Interviewer: The target is the FAD assembly factor SdhE from Rhodospirillales: MSMAADAELEKRRKQLRFRSWHRGTQEADLIIGTFADQNVGSMDATELDLFERVLEIPDPVLYDWIIGNSAPTENMHNKVLDALLSFKYTPNKR

The starting nanobody, numbered sequentially, is: QVQLVESGGGLVQAGGSLRLSCAASGSTISDMPLGWYRQAPGKQRDFLAVILSDGSTAYADSVKGRFTISRDNAKNTAYLQMNSLKVEDTAVYYCAAAEPGSPLWDYWGQGTQVTVSS

The two are predicted to dock like this:
């Protein structure tokens, strides 16, 4: 694996963590940001592609799925979205 | 900035079909998620459908199987094909778009009325 490819992958991880923490509401930031903190470091390039797709979903839609008010249709599911929807966030101090 | 204008609304019989268009101007929308919402009098604005920049879609349970969101990036336009319409689908329909990387709907149209009669 080239050093340039490793650096690019780590740049993507930092960008996706940043996007996860800057959703625009405190509750969405905490859930999605904490998920990113716990998971992004171990994602490969394919998983990061899936996570970027998840983060493109506007929060009024994505958050509704996270809290269980509705569910995504089958063609929107991927393993990263499913992991986020199953994520057990325990509220703590930020 | 992006301006969105919905069209294609009108009066339709229950069981019928209607295709809504959402024309964008000001900037290209090809890299933006696009969505459709509706609002009946006295109710909150309800999510109907979203289409991501890669073509992936999701729908509200109430319209799954009856409505189809699509996009035509060459025409800078989103569509909502509505089939098997019910009186309960009567509402003002809005399209929305989000800037790339934005977690919120940044742009909204003025809406188009759809009235479904029995």

Designer: Every structure and change in binding discussed here is computed, not measured.

Interviewer: What does A58L do in the binder's CDR2?

Designer: It is predicted to be harmful. Alanine sits against the target's W65 and M76, while leucine only grazes I57, P58 and M76 from a different pose. That suggests too little room for a bulky side chain.

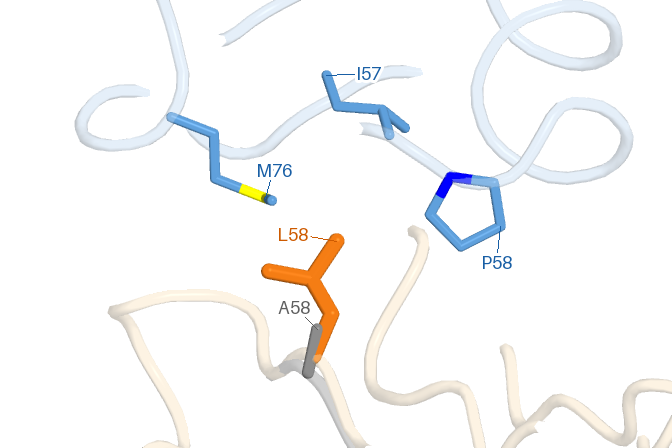
A58L near target I57, P58 and M76, with the old binder overlaid on the new pose (old side chain gray, new orange, target blue). Here and below, any dashes link polar atoms that lie close in one sampled model; the text follows the consensus of the predictions, so the two can differ.

Interviewer: And S53L/S56V, also in CDR2?

Designer: The pair is predicted to be harmful. Serine 53 hydrogen-bonds to the target's E56 through backbone and side chain, whereas leucine finds no steady partner. Valine keeps position 56 on target M76 and adds N75, but binder P33 and L52 leave E56, and T57 loses its bond to N75. Losing those polar links may be the cost.

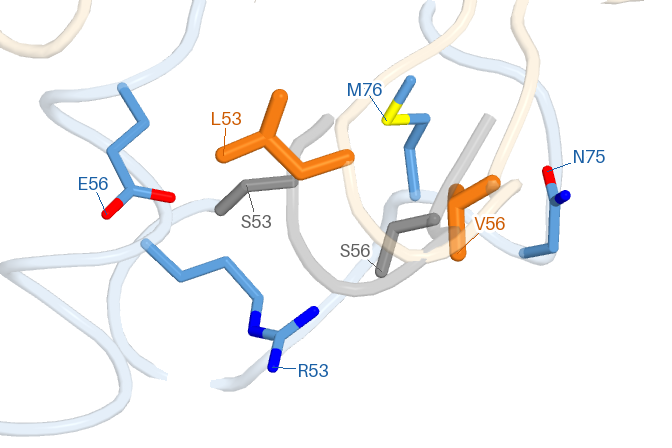
S53L/S56V with target R53, E56, N75 and M76.

Interviewer: What about Y59L/L104Q, spanning CDR2 and CDR3?

Designer: This candidate is predicted to be helpful and becomes the working design. Leucine 59 only brushes target T73, where tyrosine packed. Position 104 still touches target R23 and P60 lightly, now also P58 and D59. Glutamine may suit those charged neighbours, but such faint contacts don't explain the gain.

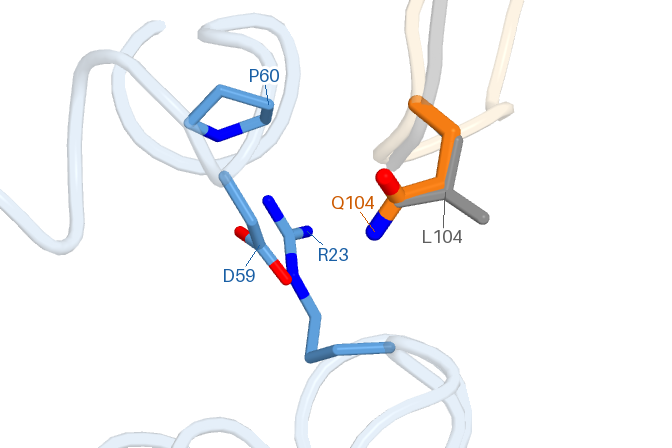
L104Q with target R23, D59 and P60.

Interviewer: How does L52R/T57N fare in CDR2?

Designer: It is predicted to be very harmful. Leucine lay against the target's E56, I57 and M76, and threonine hydrogen-bonded to T73 and N75. The variant has no reliable placement, though a charge on that partly hydrophobic patch is a plausible problem.

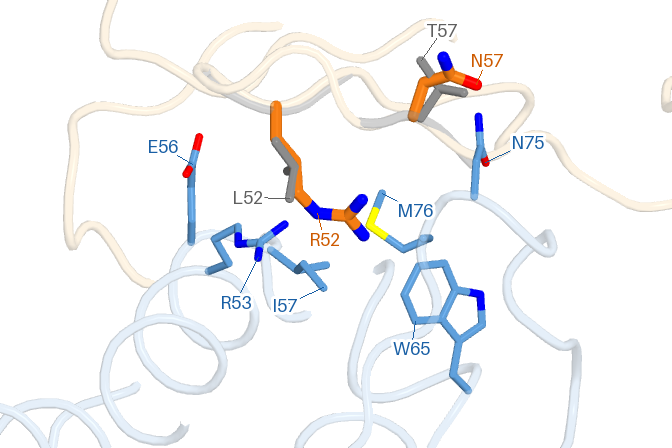
L52R/T57N overlaid on the earlier pose, with target R53, E56, I57, W65, N75 and M76.

Interviewer: What happens with A58G/L59M?

Designer: Together they are predicted to be harmful. Methionine restores packing on target T73, but glycine gives up alanine's fit against W65 and M76, merely skimming T73 and M76. Position 58 may need a small side chain rather than none.

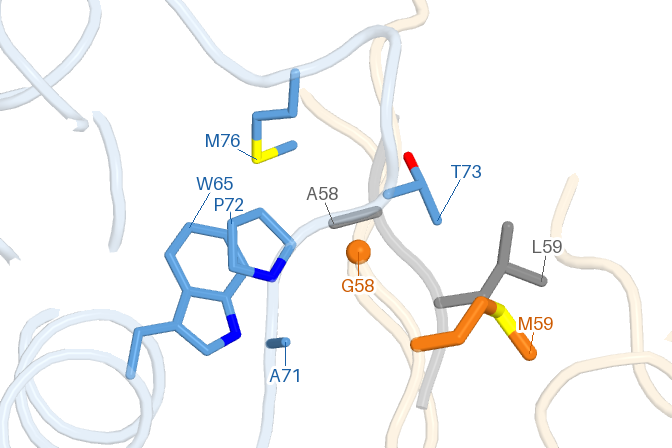
A58G/L59M with target W65, A71, P72, T73 and M76.

Interviewer: And L52E alone?

Designer: That mutation is predicted to be severely harmful, and leaves the pose uncertain. Glutamate would put a negative charge beside the target's E56 and remove leucine's hydrophobic cover from I57 and M76, which could explain it.

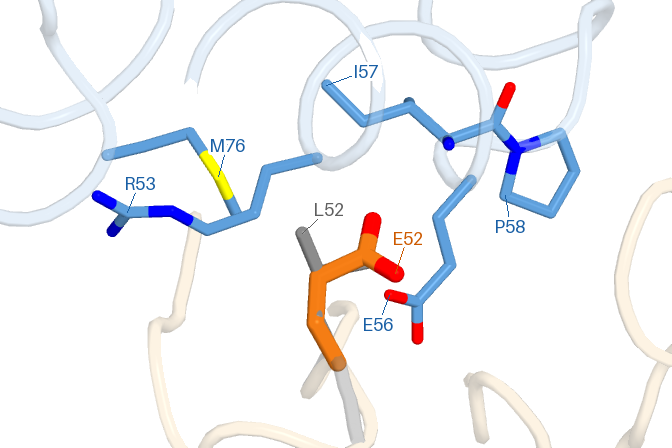
L52E overlaid on the earlier pose, with target R53, E56, I57, P58 and M76.

Interviewer: What of P33V/A58L, which brings in CDR1?

Designer: The combination is predicted to be very harmful. Valine keeps proline's contacts with target E56 and P58, and leucine adds P72 and T73 to W65 and M76. Binder T57 and Q104 gain hydrogen bonds to target N75 and R23 respectively, while L52 leaves E56. The contacts don't account for so large a loss, though leucine 58 was already unfavorable alone.

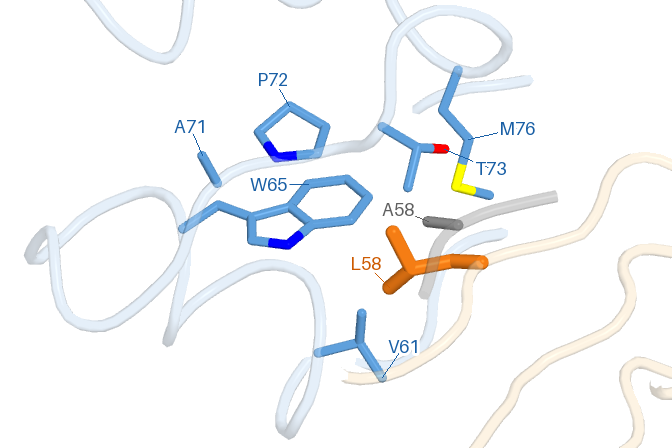
A58L with target V61, W65, A71, P72, T73 and M76.

Interviewer: How about L52M/S53H?

Designer: These are predicted to be harmful together. Methionine keeps leucine's partners and reaches target P58. Histidine still hydrogen-bonds to target E56, but the backbone bond goes, as does binder P33's contact there. The fit around E56 seems to loosen.

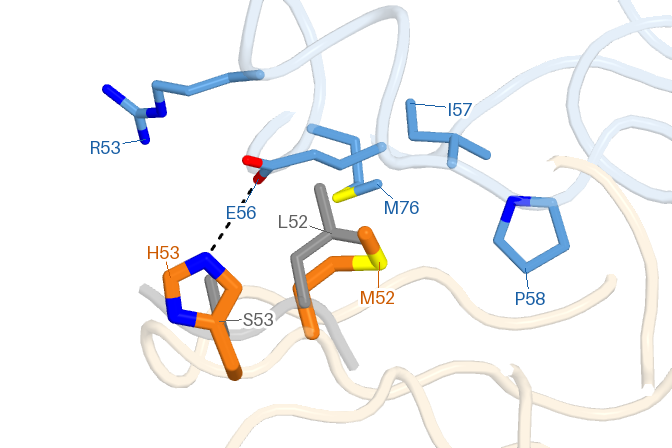
L52M/S53H with target R53, E56, I57, P58 and M76.

Interviewer: And T57I/L59Y, which restores the tyrosine?

Designer: This pair is predicted to be strongly harmful. Isoleucine keeps the backbone bond to target T73 but lacks a hydroxyl for N75, and tyrosine, like leucine, hardly reaches T73. Binder P33 and the S53 backbone also lose target E56, and A58 loses M76, so the disturbance appears to spread.

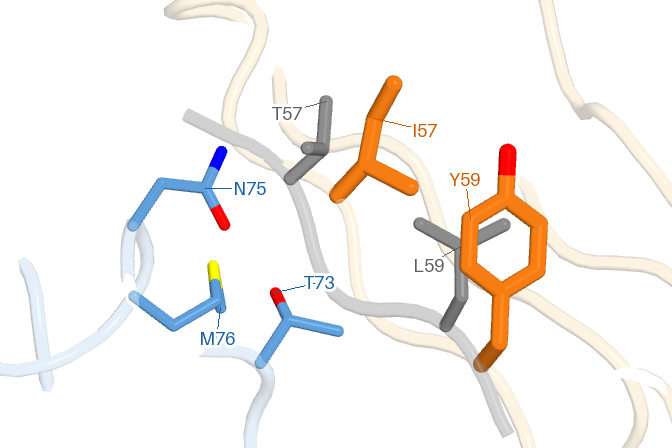
T57I/L59Y with target T73, N75 and M76.

Interviewer: What does W105V do in CDR3?

Designer: It is predicted to be very harmful, with no dependable pose. Tryptophan rests on the target's P58 and P60. Proline rings pack well against aromatic faces, and valine probably cannot replace that broad surface.

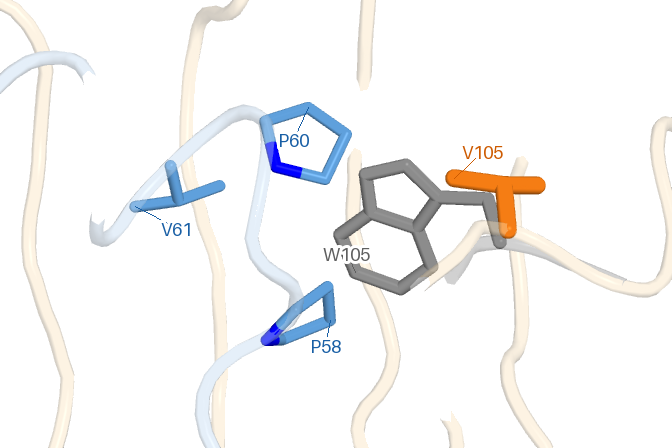
W105V overlaid on the earlier pose, with target P58, P60 and V61.

Interviewer: What about S53R/W105L?

Designer: That candidate is predicted to be markedly harmful. Arginine trades serine's hydrogen bonds for a salt bridge with target E56, and leucine still meets both prolines. Binder S56, T57 and Q104 gain hydrogen bonds to target R53, N75 and R23 respectively, while L52 leaves E56. These additions may not repay the loss of the aromatic ring.

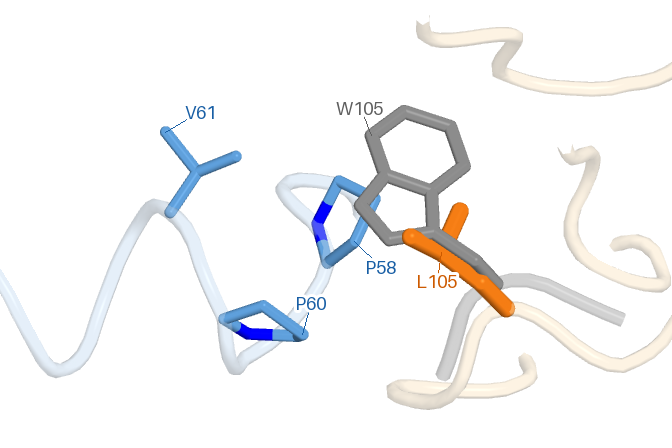
W105L with target P58, P60 and V61.

Interviewer: And P33A/W105L?

Designer: It too is predicted to be very harmful, and the binder cannot be placed with confidence. Proline touched target E56 and P58, and tryptophan covered P58 and P60, so shrinking both plausibly strips the support around the target's P58.

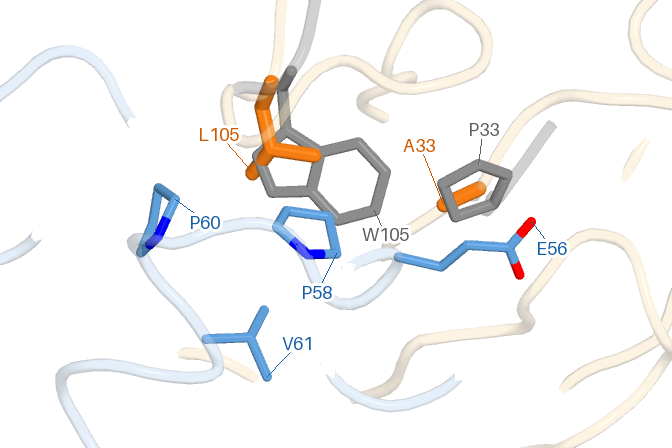
P33A/W105L with target E56, P58, P60 and V61.

Interviewer: What does S56I do in CDR2?

Designer: It is predicted to be helpful, and joins the working design. Serine had only slight contact with target N75 and M76. Isoleucine settles against M76, and binder L52 gains contact with target R53. A larger hydrophobic group seems to suit the methionine, although valine did not rescue the earlier pairing with S53L.

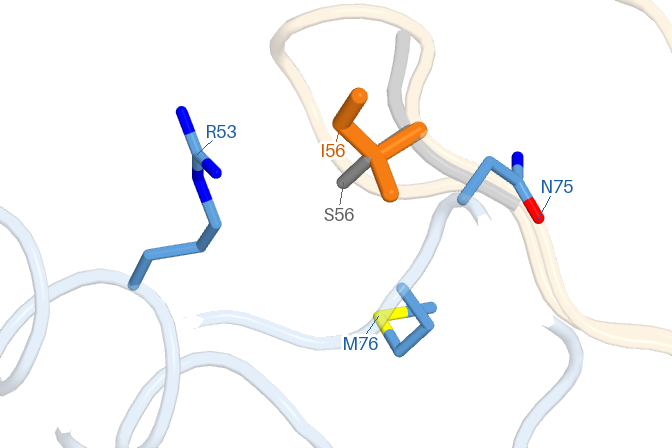
S56I with target R53, N75 and M76.

Interviewer: How does V50F/A58P fare, both in CDR2?

Designer: The pair is predicted to be very harmful. Valine barely reached target V61 and M76, while phenylalanine presses on I57, V61 and W65. However, proline keeps M76 without W65, binder I56 loses M76, and T57 loses its bond to N75. Added bulk or a constrained backbone may displace the loop.

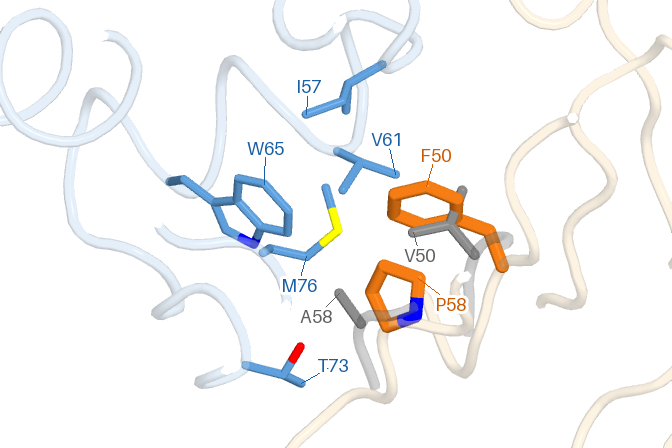
V50F/A58P with target I57, V61, W65, T73 and M76.

Interviewer: And D54P, in the same loop?

Designer: This mutation is predicted to be severely harmful. Aspartate's salt bridge with target R53 disappears, and proline makes no lasting contact. Binder L52 loses R53 and E56, and P33 loses E56. Both the missing charge and proline's rigidity could contribute.

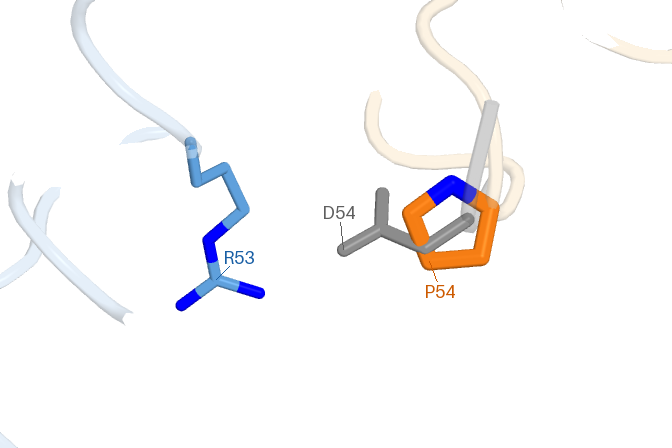
D54P with target R53.

Interviewer: What about D54E/A58S?

Designer: They are predicted to be helpful, and both enter the working design. Glutamate preserves the salt bridge with target R53. Serine keeps alanine's packing on W65 and M76 while hydrogen-bonding to T73's backbone and side chain. A small hydroxyl looks well suited there, but neither mutation appears alone.

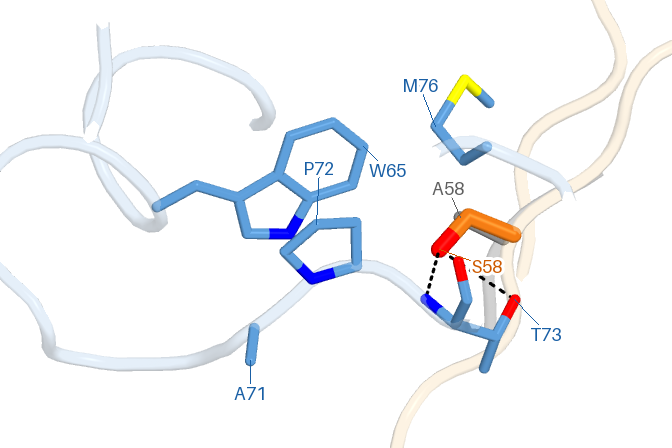
A58S with target W65, A71, P72, T73 and M76.

Interviewer: And S53H by itself?

Designer: It is predicted to be harmless, with essentially no change, so serine stays. Histidine retains the backbone and side-chain bonds to target E56 and also packs against it, while binder Q104 gains a bond to target R23's backbone. This hints that methionine was the trouble in L52M/S53H, though the surrounding design has changed.

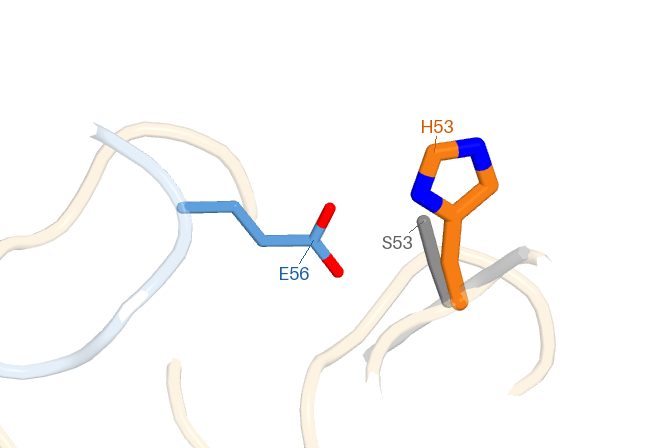
S53H with target E56.

Interviewer: Which design comes out best?

Designer: The one carrying D54E/S56I/A58S/Y59L/L104Q, predicted to bind far better than the start, with a confidently modelled interface: QVQLVESGGGLVQAGGSLRLSCAASGSTISDMPLGWYRQAPGKQRDFLAVILSEGITSLADSVKGRFTISRDNAKNTAYLQMNSLKVEDTAVYYCAAAEPGSPQWDYWGQGTQVTVSS

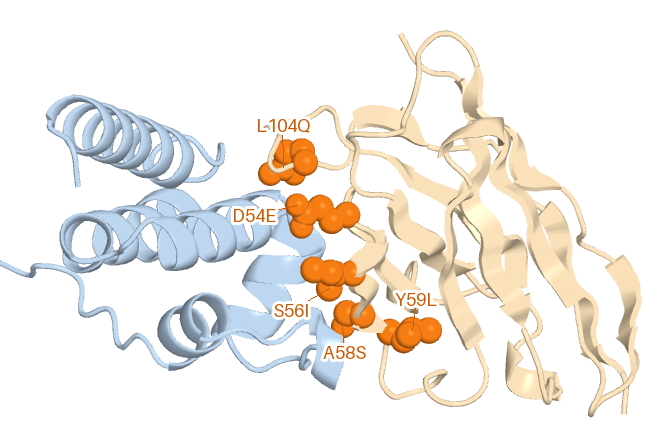
The final complex, with the target pale blue, the binder pale orange and the mutated side chains as orange spheres.

Interviewer: So what does this target want from a binder?

Designer: The predictions favor a closely fitted CDR2. That means leucine at 52 against target I57 and M76, serine or histidine at 53 bonding to E56, and an acid at 54 facing R53. They also favor isoleucine at 56 on M76, threonine at 57 bonding to N75, and a small residue at 58, with serine able to bond to T73.

Outside that loop, they favor tryptophan at 105 over the target's P58 and P60, with binder P33 beside E56 and P58. Binder P103 meets target R23 and D59, while framework F47 and K64 touch V61 and T73, though those binder positions were never varied.

They disfavor charge at 52, proline at 54, bulk at 58 and smaller aliphatic residues at 105. Extra contacts often fail to help when existing ones around the target's E56 or N75 are lost.